The target was a KH domain of rat Far upstream element-binding protein 2.

Target sequence: GGEMTFSIPTHKCGLVIGRGGENVKAINQQTGAFVEISRQLPPNGDPNFKLFVIRGSPQQIDHAKQLI

Starting antibody Fv, with VH and VL each numbered sequentially: VH: EVQLVESGGGLVQPGGSLRLSCAASGYTFSEYYMNWVRQAPGKGLEWVGRILPAYGFDQYSGKFKGRFTISADTSKNTAYLQMNSLRAEDTAVYYCARLPQGPDDDSEVWGQGTLVTVSS VL: DIQMTQSPSSLSASVGDRVTITCRSSQSLLDSDGNNYLEWYQQKPGKAPKLLIYKASSLKSGVPSRFSGSGSGTDFTLTISSLQPEDFATYYCFQDKGGVLTFGQGTKVEIK

In silico complex, binder last:
């Protein structure tokens, strides 16, 4: 497996995750990938952004990226 | 049985830091929000923030943004509250809590609370 | 942040009285799923809070039926139909609709 990271504005993270995690759980179930928020800070430590990580095969990662 | 146990409270000087821990047992730790709630002596309840450990998704009251950080270690079933740049007004009992988080969930568990005193 | 305002801040009552506490939110707590994400908690001195009501009107298992919740949108009510000695406590409303969750300031119910 591999992984990909990308930045999301902090105020939009709830839309990706969903209220109780349901959106990200659905994405993981549909694609077989695993999406989470990284412990690493975004470039320059900007608190207005979070780093997301997608782990999986290249196909799983691409599919998860499309659904996000 | 579901249990939450806080630790790490104590006396700290203004400007100092403390890390509180919340050890969880009896349920699937990663799938439920872990909340931090505080209560200053003689005052009301105040929500600090929460984390959904499976996804590292943390949220904060705007009052504490930037000074407090919530994290979780799923291998230890433990959530943490890192408090920096502490002020006298941060003196409170700090609870961790699992609260209802869906239309069919009435579960709730609170820890016993841990006292943080910020004083010269 | 959604602001939560309770009324009254305190009240005195006798055993057997009907007690009504109100909670108003600055934004609607009604979600697109049809549920109002408002909870009521009871807290006694030196103890952690205890959940009474979730989704505005659903009674938590094990909570006596004399407790009830009502309301929708921005206006909510906790009612204790016949106050018992163990009900003297502070009561808080709590919203779980927004991304940032908030408690009301509390209502202290005291013995008259």
């Amino acid at each position: 497996g591999g992984e990909m990271t990308f930045s999301i504005p902090t105020h939009k993270c709830g839309l990706v995750i969903g209220r109780g995690g349901e959106n990200v759980k659905a994405i993981n179930q549909q694609t077989g990938a695993f999406v989470e928020i990284s412990r690493q800070l975004p470039p320059n430590g900007d608190p207005n952004f979070k780093l997301f990580v997608i782990r999986g095969s290249p196909q799983q990662i691409d599919h998860a990226k499309q659904l996000i | 049985e579901v249990q939450l146990v806080e630790s790490g409270g104590g006396l700290v000087q203004p400007g100092g830091s403390l890390r509180l821990s919340c050890a969880a047992s009896g349920y699937t730790f990663s799938e439920y929000y872990m909340n931090w709630v505080r209560q200053a002596p003689g005052k009301g309840l105040e929500w600090v923030g929460r984390i959904l450990p499976a996804y590292g998704f943390d949220q904060y009251s705007g009052k504490f943004k930037g000074r407090f950080t919530i994290s979780a270690d799923t291998s230890k079933n433990t959530a943490y509250l890192q408090m920096n740049s502490l002020r006298a007004e941060d003196t409170a009992v700090y609870y961790c809590a699992r609260l209802p988080q869906g239309p069919d969930d009435d579960s709730e568990v609170w820890g016993q609370g841990t006292l943080v005193t910020v004083s010269s | 942040d959604i602001q939560m305002t309770q009324s009254p801040s305190s009240l005195s009552a006798s055993v057997g009285d009907r007690v009504t506490i109100t909670c108003r939110s600055s934004q609607s707590l009604l979600d697109s799923d049809g549920n109002n994400y408002l909870e009521w908690y009871q807290q006694k001195p030196g103890k952690a809070p205890k959940l009474l009501i979730y989704k505005a009107s659903s009674l938590k298992s094990g909570v006596p039926s004399r407790f009830s919740g009502s309301g929708s949108g921005t206006d909510f009510t906790l009612t204790i139909s016949s106050l018992q000695p163990e009900d003297f406590a502070t009561y808080y409303c709590f919203q779980d609709k927004g991304g940032v969750l908030t408690f009301g300031q509390g209502t202290k119910v005291e013995i008259k």

Every structure and every effect on binding described here was computed, not measured.

Round 1 combined VH Y33E with VL K97W, and the predicted effect was strongly negative. In the starting design, which was the baseline, both residues hydrogen-bonded to the backbone of target R19, and the tyrosine also lay against target G20. The variant could not be placed reliably on the target. Losing the ring or crowding the loop with tryptophan might explain this, but the mutations could not be separated.

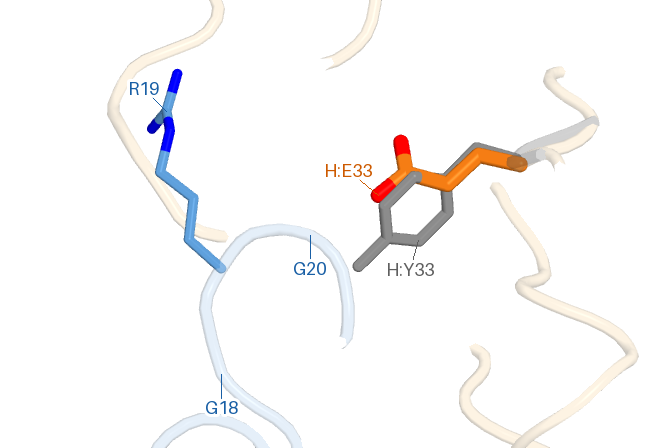
VH Y33E overlaid on the earlier pose near target G18, R19 and G20, with the old side chain gray, the new one orange and the target blue. Throughout, dashed lines are the polar contacts of just the one model drawn; the text follows the consensus of the predictions, so the two can differ.

In round 2, VH Y55I with VH G56D came out far behind in the prediction. In CDR-H2, Y55 had packed against target V24 and F34 and made a backbone-to-backbone hydrogen bond with target I37, which G56 only grazed. No dependable pose emerged. Isoleucine lacks the flat ring and aspartate adds charge and restricts the backbone, so either could have been responsible.

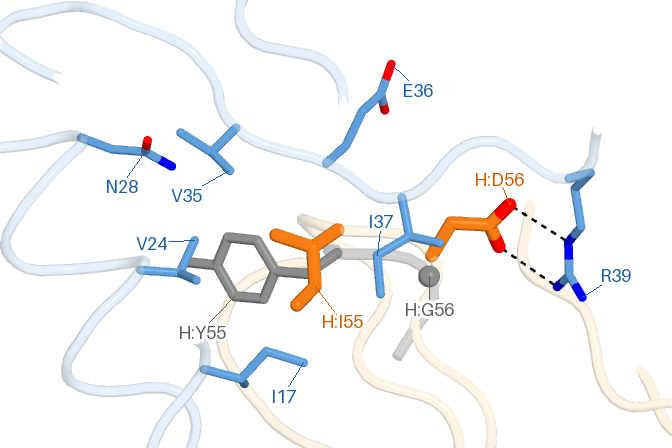
VH Y55I and G56D near target V24, I37 and R39.

Round 3 tested VH Y55R alone, which was expected to hurt binding badly. With the tyrosine's packing on target V24 and F34 replaced by an uncertain pose, the inference was that a flexible, charged chain suited this hydrophobic patch poorly.

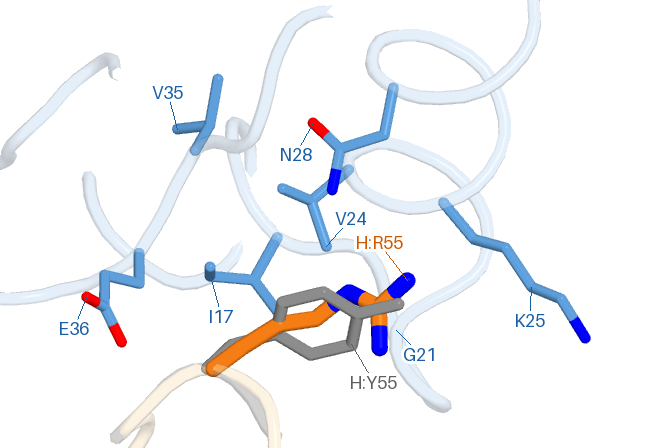
VH Y55R overlaid on the earlier pose near target V24, K25 and N28.

VH Y55H and VL Y37S, paired in round 4, were far inferior by the score. Histidine offered target V24 and F34 a smaller, more polar ring, while serine removed the CDR-L1 ring that had rested on target R19. The resulting pose was unreliable, and neither mutation could be singled out.

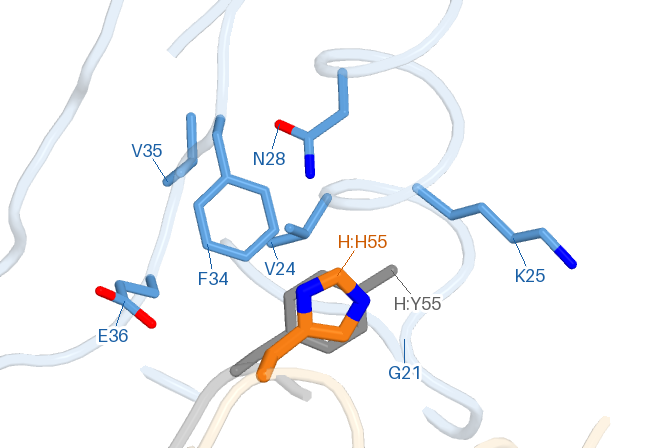
VH Y55H near target V24, N28 and F34.

Round 5 made the single mutation VL Y37D, with a large negative predicted effect. Aspartate might seem a natural partner for target R19, yet the tyrosine's packing gave way to no credible pose. A broad surface against the arginine probably mattered more here than an opposite charge.

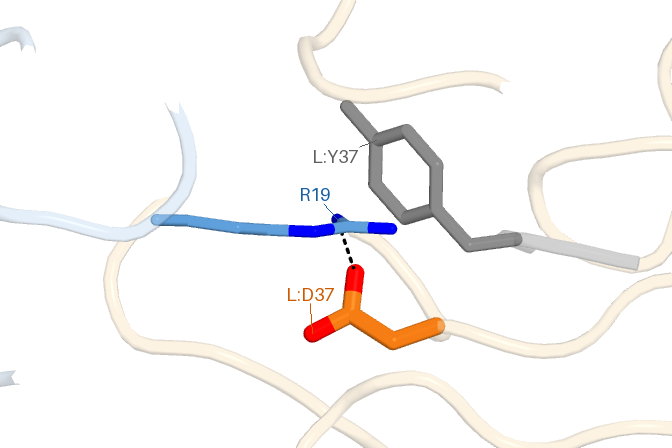
VL Y37D near target R19.

VH Y55K, in round 6, fell far behind the baseline in the prediction. As with arginine, the complex could not be modelled with confidence. Lysine's slender, charged chain was presumably a poor substitute for a ring against target V24 and F34.

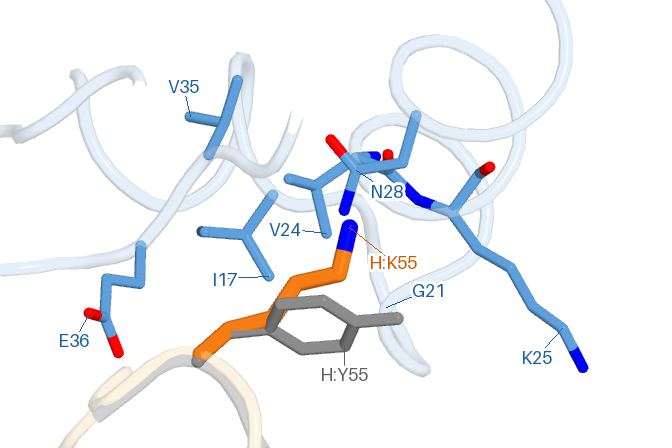
VH Y55K overlaid on the earlier pose near target V24, K25 and N28.

Round 7 introduced VL D96E in CDR-L3, and the score was essentially unchanged. Aspartate had made both a backbone hydrogen bond and a salt bridge with target R19. Glutamate kept only the hydrogen bond, and VL K97 now lay near the like charge of R19. The salt bridge therefore seemed dispensable, and the baseline stayed as it was.

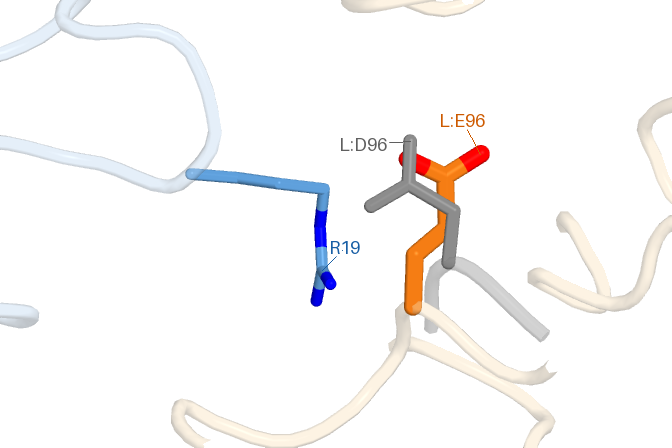
VL D96E near target R19.

The mutation in round 8, VH Q101T in CDR-H3, was expected to help. Glutamine had brushed target G20, whereas the shorter threonine brushed target R19. Meanwhile VH Y33 lost its packing on G20, and VL K97 lost its hydrogen bond to R19. These contacts did not explain the gain, but Q101T entered the baseline.

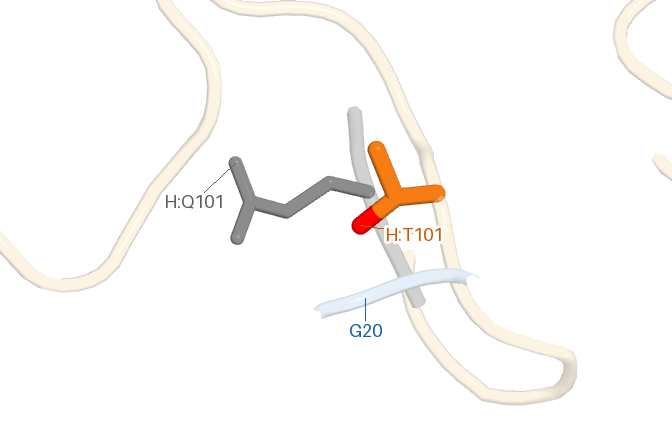
VH Q101T near target G20.

With VH G56Y, round 9 came out ahead in the prediction. Where glycine had hardly reached target I37, tyrosine packed against target R39. Aromatic rings can lie favorably along an arginine side chain, and this added surface plausibly accounted for the improvement. G56Y was carried forward.

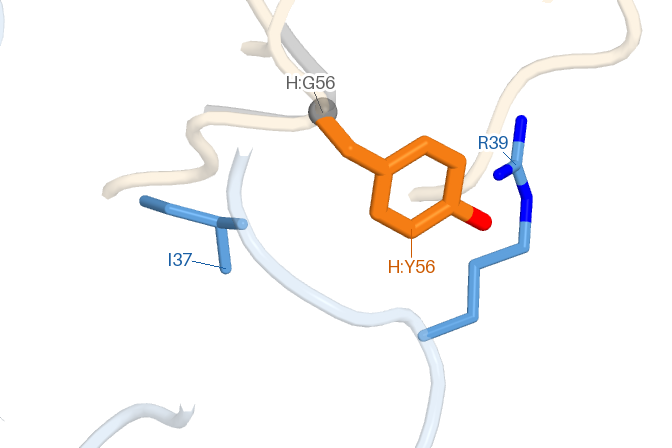
VH G56Y near target I37 and R39.

Round 10 brought together VH Y33A and VH Y56E, and the pair was expected to hurt severely. Alanine removed the tyrosine that hydrogen-bonded to the backbone of target R19, and glutamate replaced the ring on target R39. No trustworthy pose remained. The acid evidently did not rescue the design, though the loss could have come from either site.

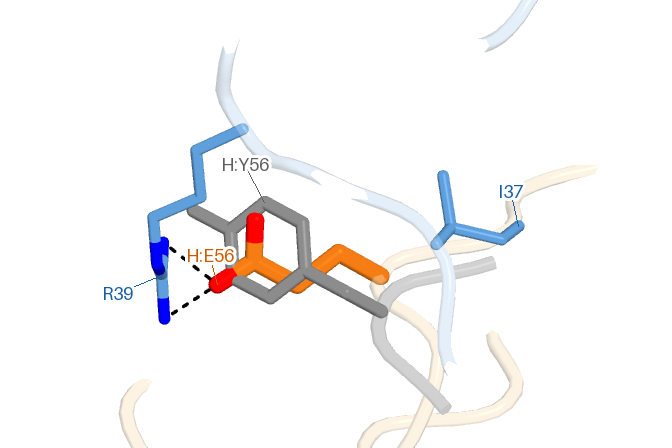
VH Y56E near target I37 and R39.

For VH A54L with VH P103R, in round 11, the predicted effect was positive. Alanine had only skimmed target F34 and E36, while leucine packed against F34. Position 103 had no consistent target contact as either proline or arginine. Better hydrophobic packing was a reasonable explanation, but neither mutation was tested alone. Both joined the baseline.

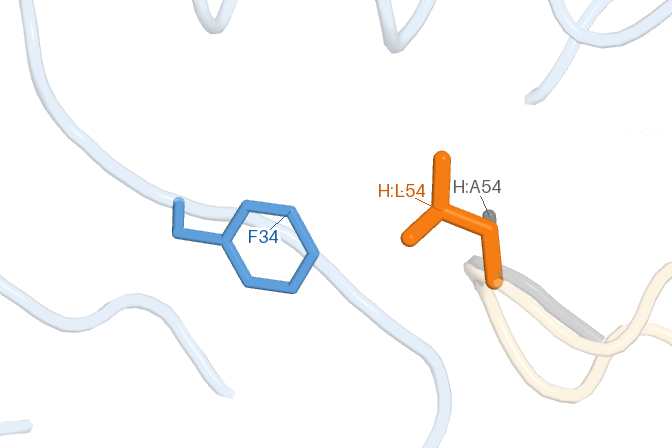
VH A54L near target F34.

Round 12 tried VL Y37F, which finished about level in the prediction. Phenylalanine packed on target R19 as tyrosine had, and VH R103 came near the like charge of target K25. Set beside the aspartate result, this suggested that the ring mattered and its hydroxyl did not. The baseline kept tyrosine.

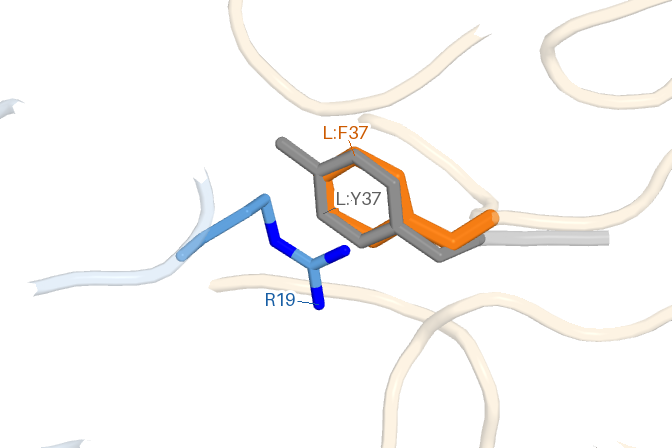
VL Y37F near target R19.

VH T101S made no appreciable difference to the score in round 13. In this background neither residue held a lasting contact with the target, so threonine's extra methyl group apparently contributed little. Threonine was retained.

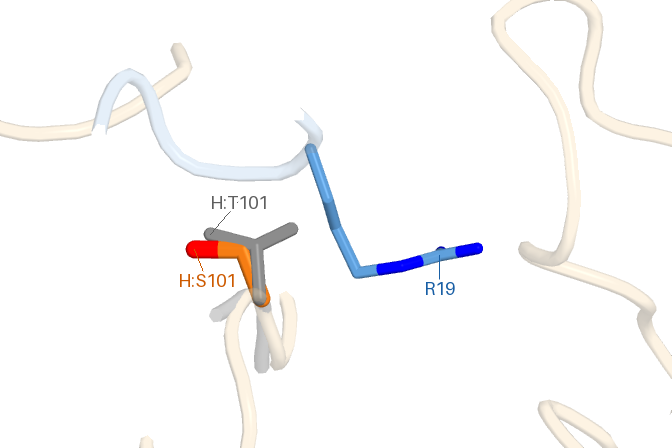
VH T101S near target R19.

Round 14 returned to VH Y55R on the updated baseline, and it was far inferior by the score. This time there was a pose to inspect: arginine kept the packing on target V24 and F34 and the backbone bond with target I37, and added a hydrogen bond to the backbone of target V35. The contacts alone did not explain the drop. Placing a charge on a hydrophobic patch may have cost more than the new bond returned.

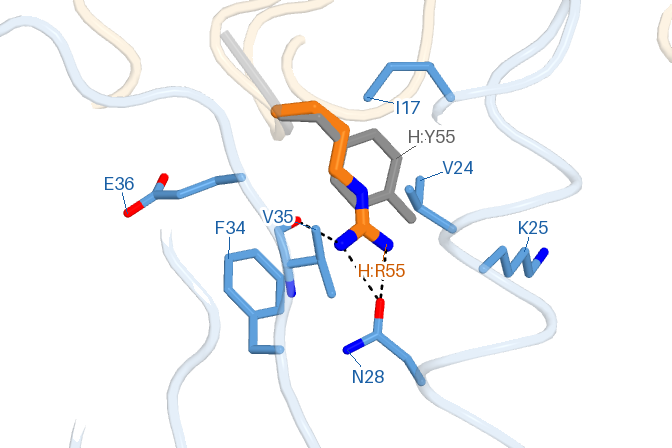
VH Y55R near target V24, F34 and V35.

In round 15, VH F57G had a strongly negative predicted effect. Phenylalanine had nestled against target C13, G14, I17 and I37, a largely nonpolar surface where helix meets strand. With glycine, no convincing pose was found. Removing the ring probably took away a hydrophobic anchor and may also have loosened CDR-H2.

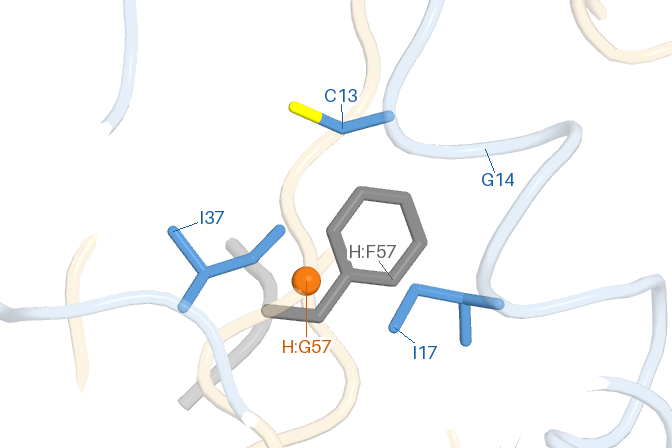
VH F57G near target C13, G14, I17 and I37.

Round 16 paired VH Y33E with VH L54M and came out behind in the prediction. Glutamate lost the hydrogen bond to the backbone of target R19 and merely grazed target G20. Methionine touched target F34 and E36 only lightly, where leucine had packed on F34. VH Y55 gained packing on target G21, apparently too little to compensate. Both mutated sites lost contact, so the cost could not be assigned to one.

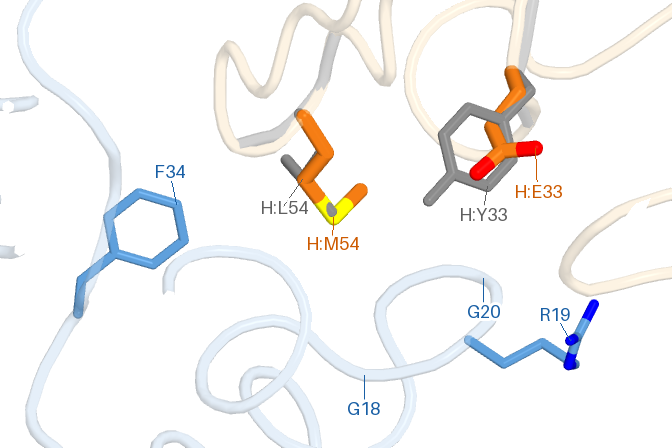
VH Y33E and L54M near target G18, R19, G20 and F34.

VL D96I, in round 17, was expected neither to help nor to hurt. Isoleucine kept the backbone hydrogen bond to target R19 but could not form the salt bridge. VH Y33 lost its hydrogen bond to R19, while VH F57 gained packing on target K50 and VH R103 on target E22. As with glutamate, the salt bridge appeared optional, although the new packing may have offset a loss. The mutation was not kept.

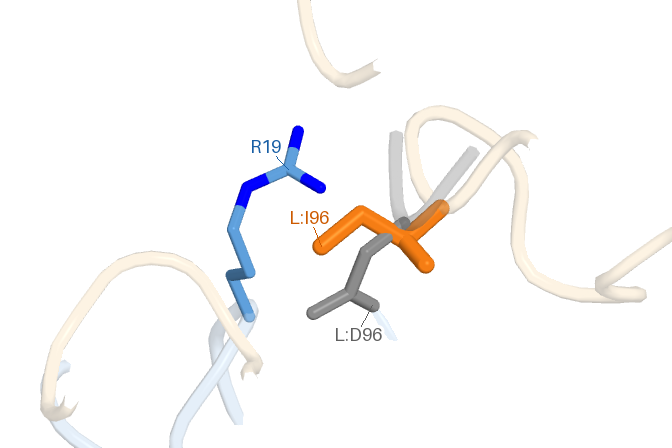
VL D96I near target R19.

The best design was the one from round 11, carrying VH A54L, G56Y, Q101T and P103R with VL unchanged. It was far superior to the start by the score, and its interface was modelled with confidence.

Final sequence: VH: EVQLVESGGGLVQPGGSLRLSCAASGYTFSEYYMNWVRQAPGKGLEWVGRILPLYYFDQYSGKFKGRFTISADTSKNTAYLQMNSLRAEDTAVYYCARLPTGRDDDSEVWGQGTLVTVSS VL: DIQMTQSPSSLSASVGDRVTITCRSSQSLLDSDGNNYLEWYQQKPGKAPKLLIYKASSLKSGVPSRFSGSGSGTDFTLTISSLQPEDFATYYCFQDKGGVLTFGQGTKVEIK

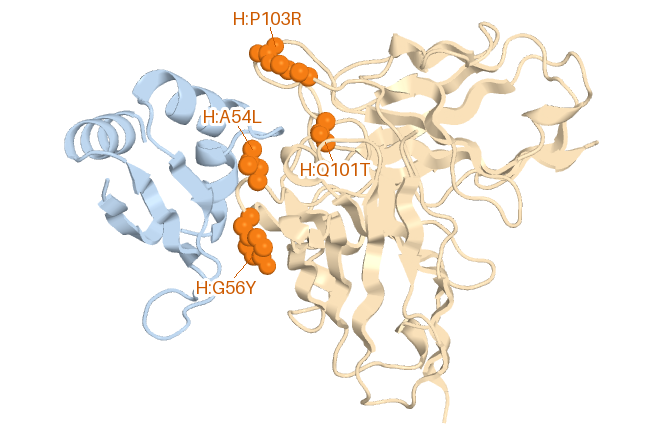
The whole final complex, with the target pale blue, the binder pale orange and the side chains that differ from the start shown as orange spheres.

Against this target, the predictions favored an aromatic, hydrophobic CDR-H2. VH Y55 covered target V24 and F34 and bonded backbone to backbone with target I37, while VH F57 sat against target C13, G14, I17 and I37. VH Y56 added a ring on target R39, and VH L54 added packing on F34, though its benefit was seen only together with VH R103. VH D58 formed a salt bridge with target K50 but was never varied.

Around target R19, the predictions favored a ring at VL 37, either tyrosine or phenylalanine. They also leaned toward keeping VH Y33, although it was only ever changed alongside another residue. VL 96 tolerated aspartate, glutamate or isoleucine, each preserving the backbone hydrogen bond. At VH 101, threonine beat glutamine and serine did about as well as threonine, for reasons the contacts left unclear.

The changes the predictions most clearly disfavored were a positive charge at VH 55, removal of the ring at VH 57 and aspartate at VL 37. Even beside the target's arginines, they favored aromatic packing over trading a ring for an opposite charge.